# Substitutions in a minibinder against a Rhodobacterales helix-turn-helix protein

Target, a helix-turn-helix protein from Rhodobacterales: MSDTAIPRLQFSIAEAAVALDLPQSTLESECRHGRGPTFFTVGRRKYTTVELIREWQAKKIAEAQSESAA

Starting binder, 92 residues: MSVEEIFKKYGISIKEFKEVEAVAEKLAKEPSPSPEDKKLAAKYKKKAKKIKAKLKAAAKAEAGSKKTSALIWLLINIIHFAIYVLTAVLSS

The target site includes a nonpolar patch formed by L9, F11, A19, L20, V50 and I53, a helical stretch bearing Q57, K60 and I61, and the charged residues D21, E51 and R54. The binder lays helix 4 across the patch and the helical stretch, while its helix 2 faces target V50, E51 and R54.

All structures and binding outcomes here are computed predictions, with no laboratory measurement behind them. Each round makes substitutions in the parent, the best design up to that point.

## Helix 4 at the nonpolar patch

Round 1 makes the substitution V85W in the binder, and predicted binding declines. Valine only grazes target L9 and V50, whereas tryptophan packs against R8, F11 and V50. The added contact brings no benefit, perhaps because the bulky ring fits poorly here.

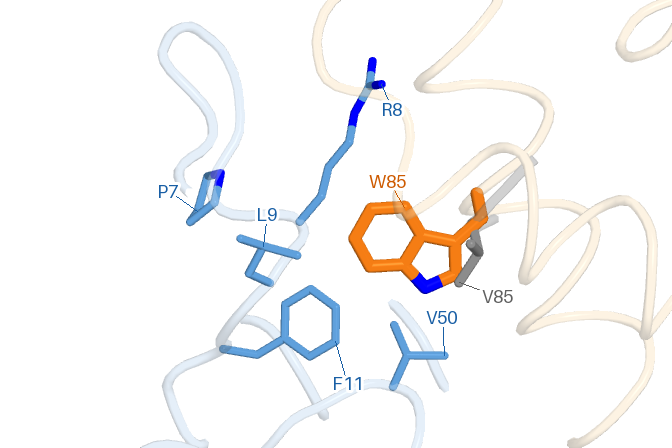
V85W near target R8, L9, F11 and V50, with the old side chain gray, the new one orange and target residues blue. Here and below, any dashes link polar atoms that lie close in one sampled model; a bond that most other predictions lack is treated as absent in the text.

In round 2, the F81Y variant is predicted to perform worse than the parent. Binder F81 sits among target F11, A19, L20, V50 and I53, and tyrosine keeps these contacts except for F11. Its hydroxyl is probably unwelcome in such nonpolar surroundings.

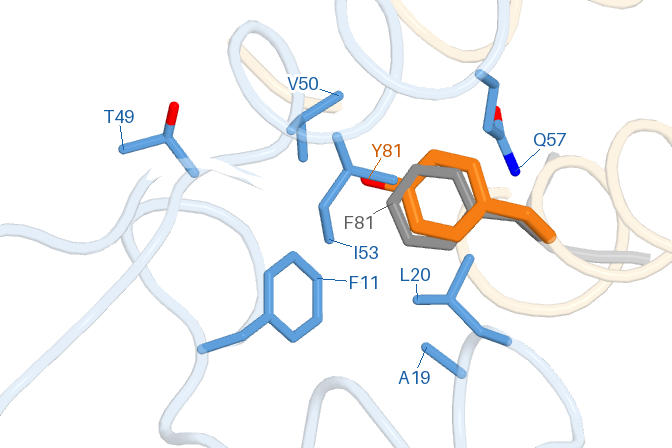
F81Y among target F11, A19, L20, V50 and I53.

Round 3 swaps in F81R, leaving a much weaker binder in the prediction. The variant has no reliable bound arrangement, plausibly because a positive charge is costly to bury where the phenyl ring sat.

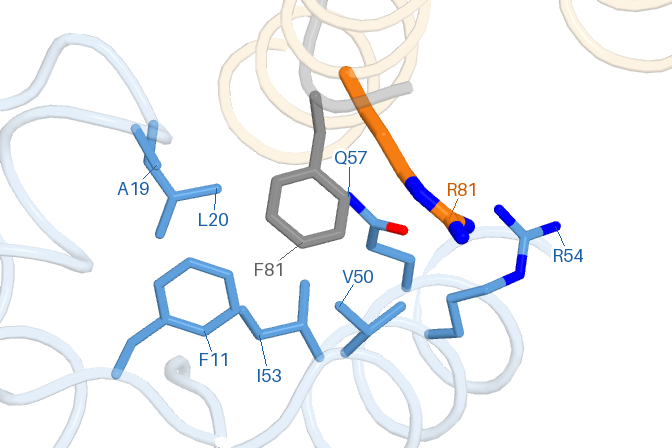
F81R with target F11, A19, L20 and I53.

Predicted affinity after F81D, in round 4, is greatly reduced. Again the complex cannot be modelled with confidence. Aspartate is short as well as charged, and the patch appears to tolerate neither sign of charge.

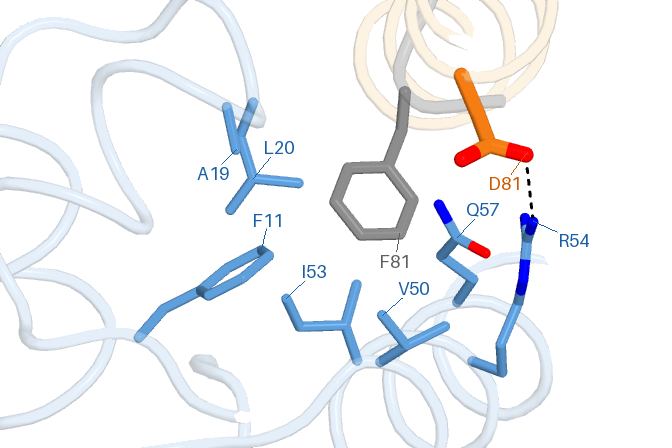
F81D with target A19, L20, V50 and I53.

## Helix 2 and the length of helix 4

Round 5 combines E21R, A28M, K67R and L74V, and the parent is by far the better predicted binder. Binder R21 hydrogen-bonds to target Q57 but brings positive charge near R54, against which the glutamate packed. Binder M28 keeps the contact with V50, R67 bonds to the backbone of target E67, and V74 retains K60 but loses I61. Charge repulsion and thinner packing may both contribute, despite a new salt bridge from binder K52 to target D21.

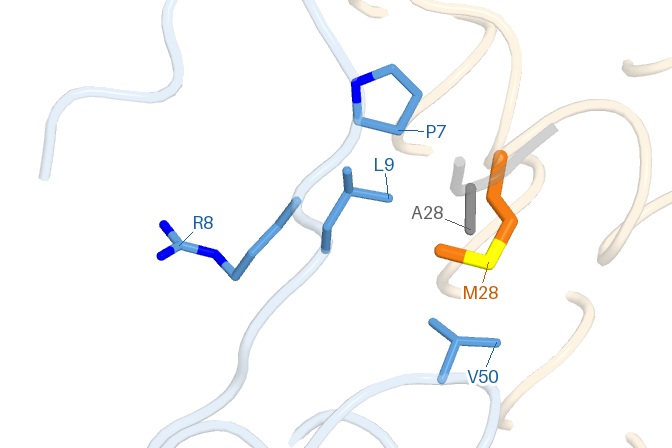
A28M beside target L9 and V50.

In round 6, the binder with V89F roughly matches the parent in predicted binding. Valine merely brushes target R8, and phenylalanine finds no lasting contact, suggesting that this position lies at the margin of the interface. The substitution is not kept.

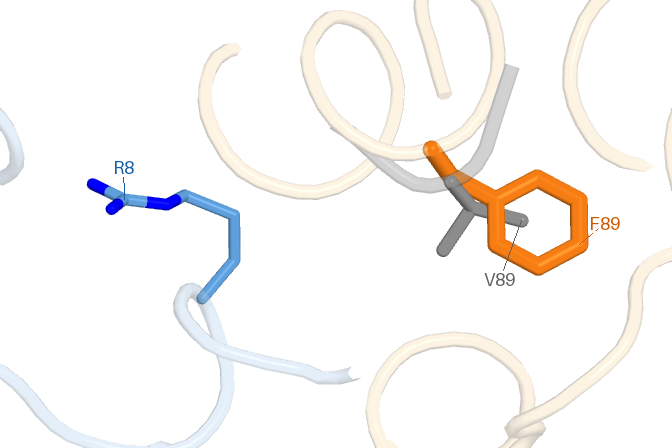
V89F near target R8.

Round 7 introduces I78Q, and predicted binding improves. Glutamine packs against target Q57 and I61, as isoleucine does. Elsewhere, binder N77 gains a backbone hydrogen bond with Q57 and V85 settles against V50, while L75 loosens from I61. A neutral amide may suit this partly polar surface, although the contacts at position 78 do not explain the gain. This variant becomes the parent.

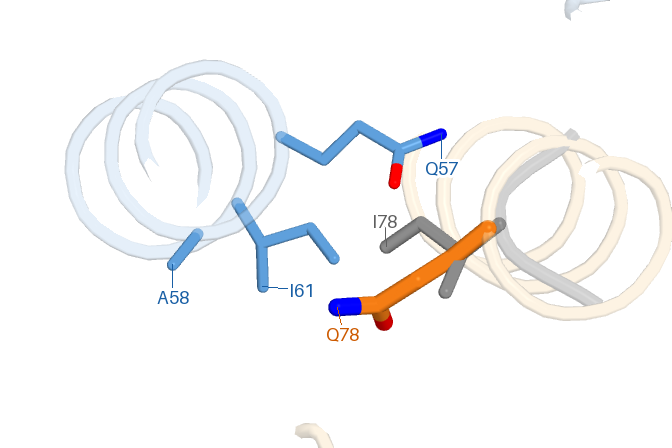
I78Q beside target Q57 and I61.

In round 8, the variant with E21N, E25I, K29S and Q78L is predicted to perform far worse than the parent. Binder I25 packs against target V50 and R54 but cannot form the glutamate's salt bridge to R54. Binder N21 loses a light contact with R54, S29 drifts from E51 toward L9, and L78 keeps Q57 and I61. The lost bridge and the lost amide at 78 are both possible causes.

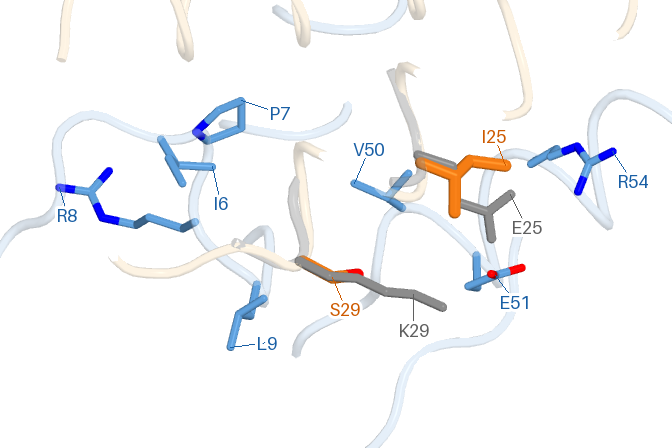
E25I and K29S near target L9, V50, E51 and R54.

Round 9 swaps in Y84I and yields a much weaker predicted binder. Tyrosine covers target F11 and A19, while isoleucine reaches only A19. Binder A28 also loses target L9, and H80 loses target D21. The long, flat ring probably helps seat the binder on the patch.

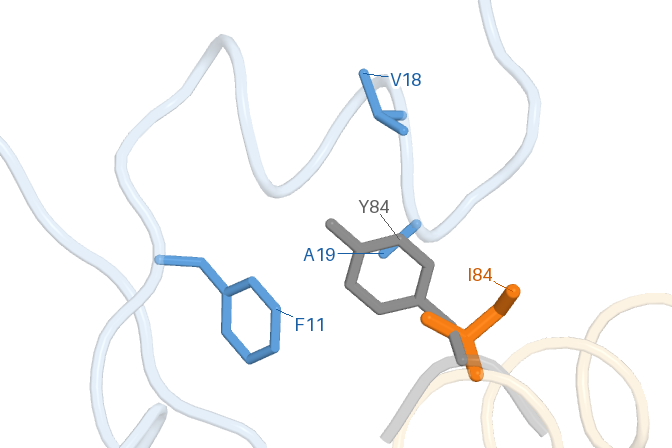
Y84I beside target F11, V18 and A19.

## The surface around target Q57, K60 and I61

Predicted affinity after L75E, in round 10, is sharply reduced, and no dependable complex emerges. The parent's leucine makes only glancing contact with target I61, too little to explain the loss. A charge here might disturb the binder's own packing.

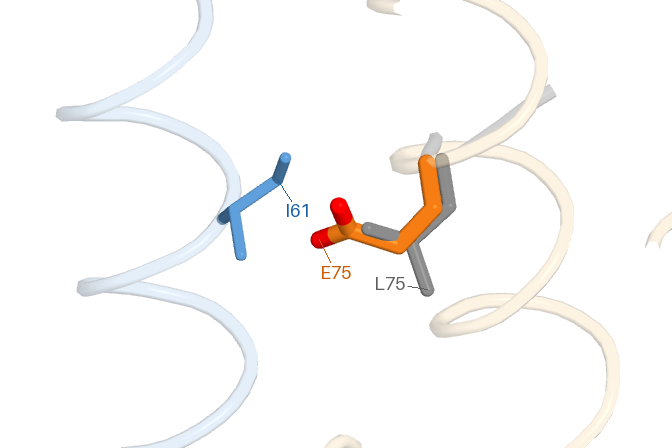
L75E near target I61, with the variant overlaid on the parent's pose.

Between the parent and the L74K variant of round 11, the prediction favors the parent. Leucine packs against target K60 and I61, whereas lysine contacts K60 and A64. Losing the nonpolar contact with I61 is a likely cost, and the like charge of K60 may add to it.

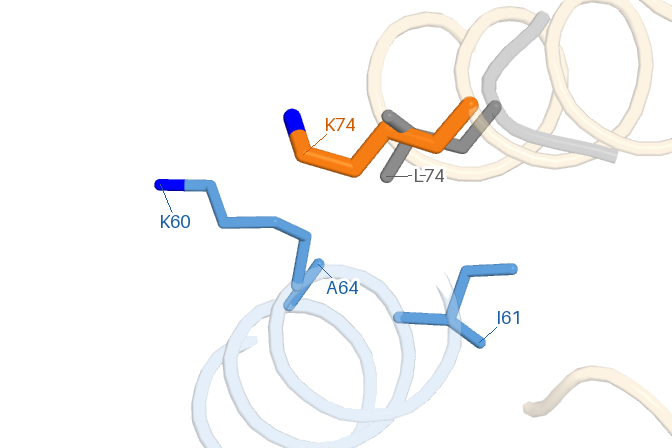
L74K with target K60, I61 and A64.

In round 12, the binder with K29T, E30N, N77W and Q78E is predicted to fall far short of the parent. Tryptophan keeps the asparagine's hydrogen bonds and adds packing against target L20, W56, Q57 and K60. However, binder E78 loses Q57, and A88 loses L9. Binder T29 and N30 only skim R8. No single substitution can be blamed, but the larger contact surface at 77 does not rescue the set.

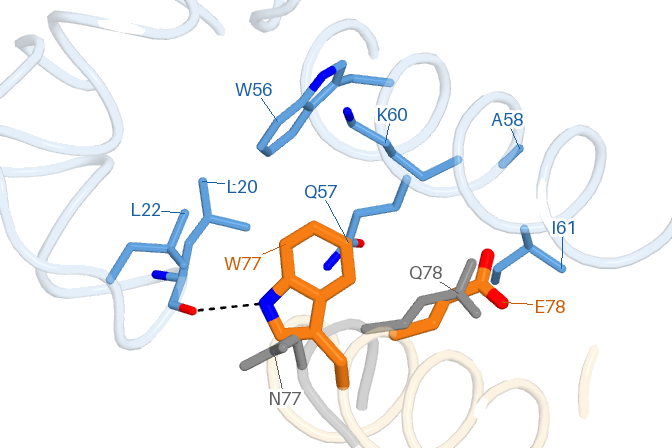
N77W and Q78E among target L20, W56, Q57, K60 and I61.

## The nonpolar patch and its flanks

Round 13 makes the substitution F81I, and predicted binding declines steeply. Isoleucine retains target A19 and I53 but loses F11, L20 and V50. Nonpolar character alone seems insufficient, since the branched side chain lacks the ring's reach.

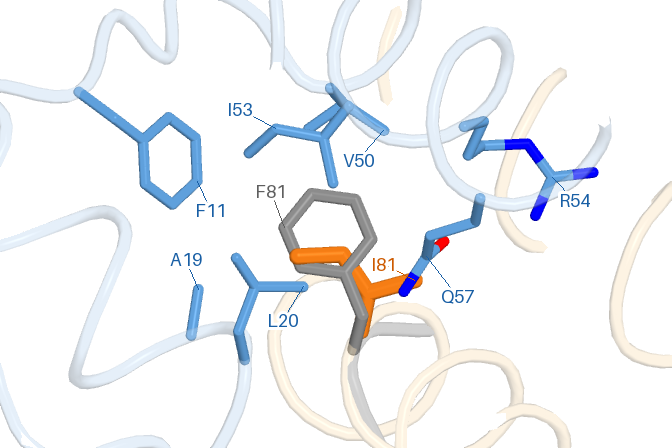
F81I among target F11, A19, L20, V50 and I53.

In round 14, the variant with E21D, P33D, K67H and F81D is expected to perform far worse than the parent. Its placement on the target is uncertain. In the parent, binder E21 grazes target R54, P33 has no stable contact and K67 rests on S68. F81D was highly damaging by itself in round 4 and could account for this result.

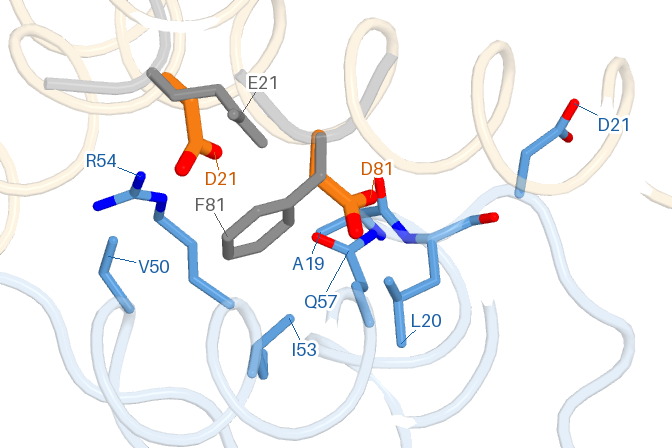
F81D and E21D near target L20, I53 and R54, with the variant overlaid on the parent's pose.

Round 15 swaps in E25D, A28D, K29N and K67Q, giving a much weaker predicted binder with no trustworthy pose. A28D puts a charge where alanine packs against target L9 and V50, and E25D shortens the side chain that bridges to R54. Either could matter, as could replacing the lysines near target E51 and S68.

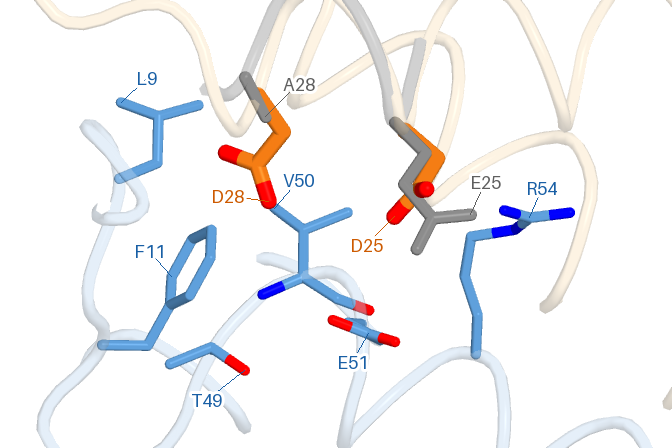
A28D and E25D near target L9, V50, E51 and R54, with the variant overlaid on the parent's pose.

Predicted affinity after L74A, in round 16, is greatly reduced. Alanine loses target K60 and scarcely reaches I61. Farther along helix 4, binder V85 and A88 lose target V50 and L9, which suggests that the leucine helps hold the whole helix in position.

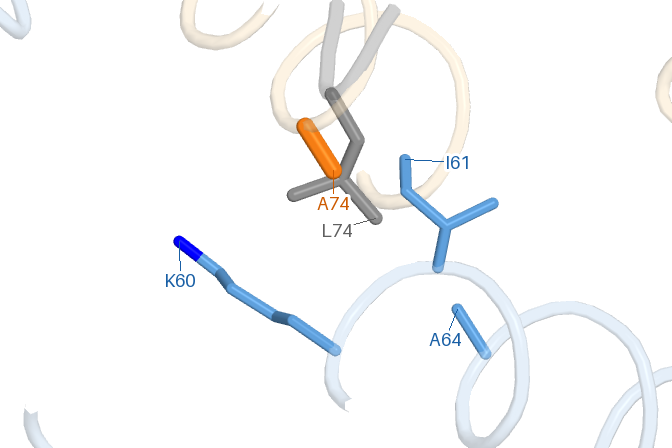
L74A with target K60, I61 and A64.

## The charged rim

Of the parent and the A22D variant in round 17, the better predicted binder is the variant. Alanine has no persistent target contact, while aspartate forms a salt bridge with target R54. This new charge pair probably outweighs the closer approach of binder K18 to R54 and the loss of E25's packing against it. The variant becomes the parent.

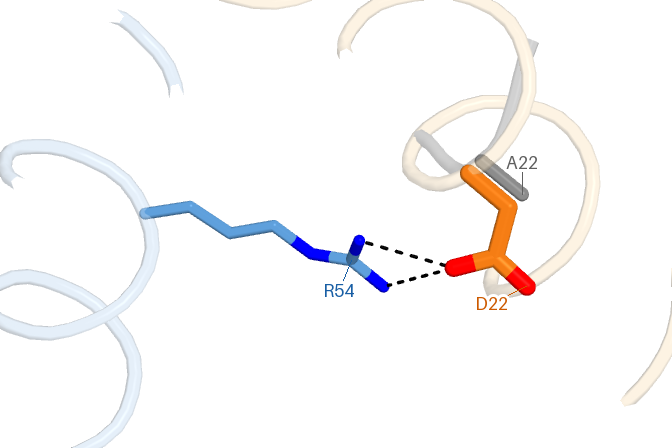
A22D beside target R54.

In round 18, the binder with E21L, E30M, N77K and V89I is predicted to outbind the parent. Binder K77 keeps the backbone hydrogen bond with target Q57, adds bonds to the backbones of target L20 and D21, and forms a salt bridge with D21. Binder L21 still packs against R54 but gives up the glutamate's salt bridge, while M30 and I89 lightly touch R8 and L9, respectively. The lysine is a plausible source of the gain, though it is never tested alone. The whole set is kept.

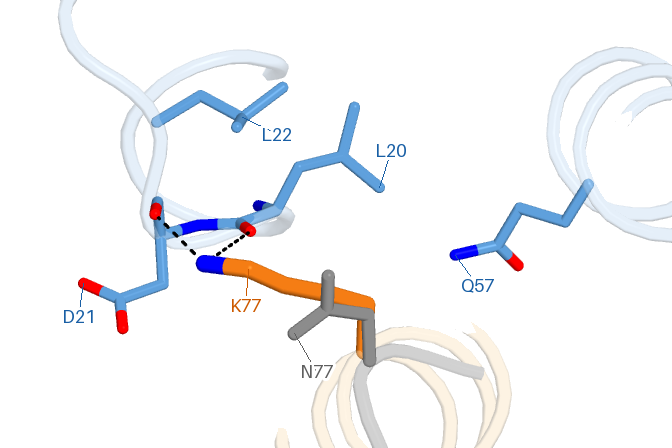
N77K near target L20, D21 and Q57.

## What the target favors

The best design carries I78Q, A22D, E21L, E30M, N77K and V89I. It is predicted to bind far better than the starting binder, and its interface is modelled with confidence.

Final binder: MSVEEIFKKYGISIKEFKEVLDVAEKLAKMPSPSPEDKKLAAKYKKKAKKIKAKLKAAAKAEAGSKKTSALIWLLIKQIHFAIYVLTAILSS

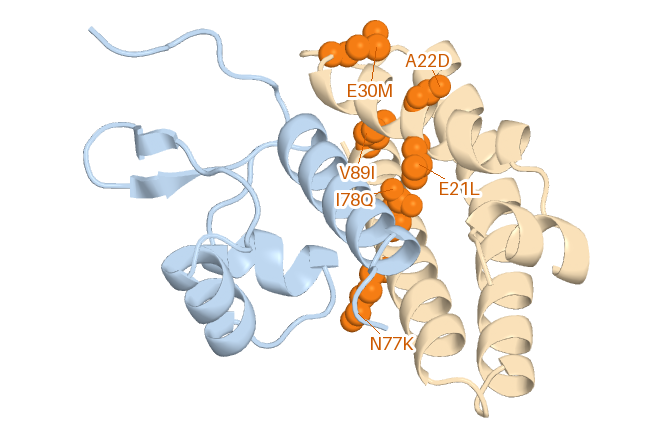
The final complex, with the target pale blue, the binder pale orange and side chains that differ from the start as orange spheres.

The predictions favor an interface carried by nonpolar and aromatic side chains on binder helix 4. Position 81 needs phenylalanine to span the patch of target F11, A19, L20, V50 and I53, and a hydroxyl, a charge or a smaller branched side chain all fit less well. Tyrosine at 84 covers target F11 and A19, and leucine at 74 covers K60 and I61. Beside target Q57, neutral glutamine is preferred to isoleucine at binder position 78.

At the rim, the predictions favor complementary charges. Binder D22 and E25 pair with target R54, binder K29 with target E51, and binder K77 with target D21, although only D22 is supported by a substitution made alone.

The changes to avoid are charges at binder positions 74 or 81, glutamate at 75, and smaller side chains at 74, 81 or 84. Added bulk is no substitute for fit: tryptophan at 85 lowers predicted binding, and phenylalanine at 89 leaves it about the same.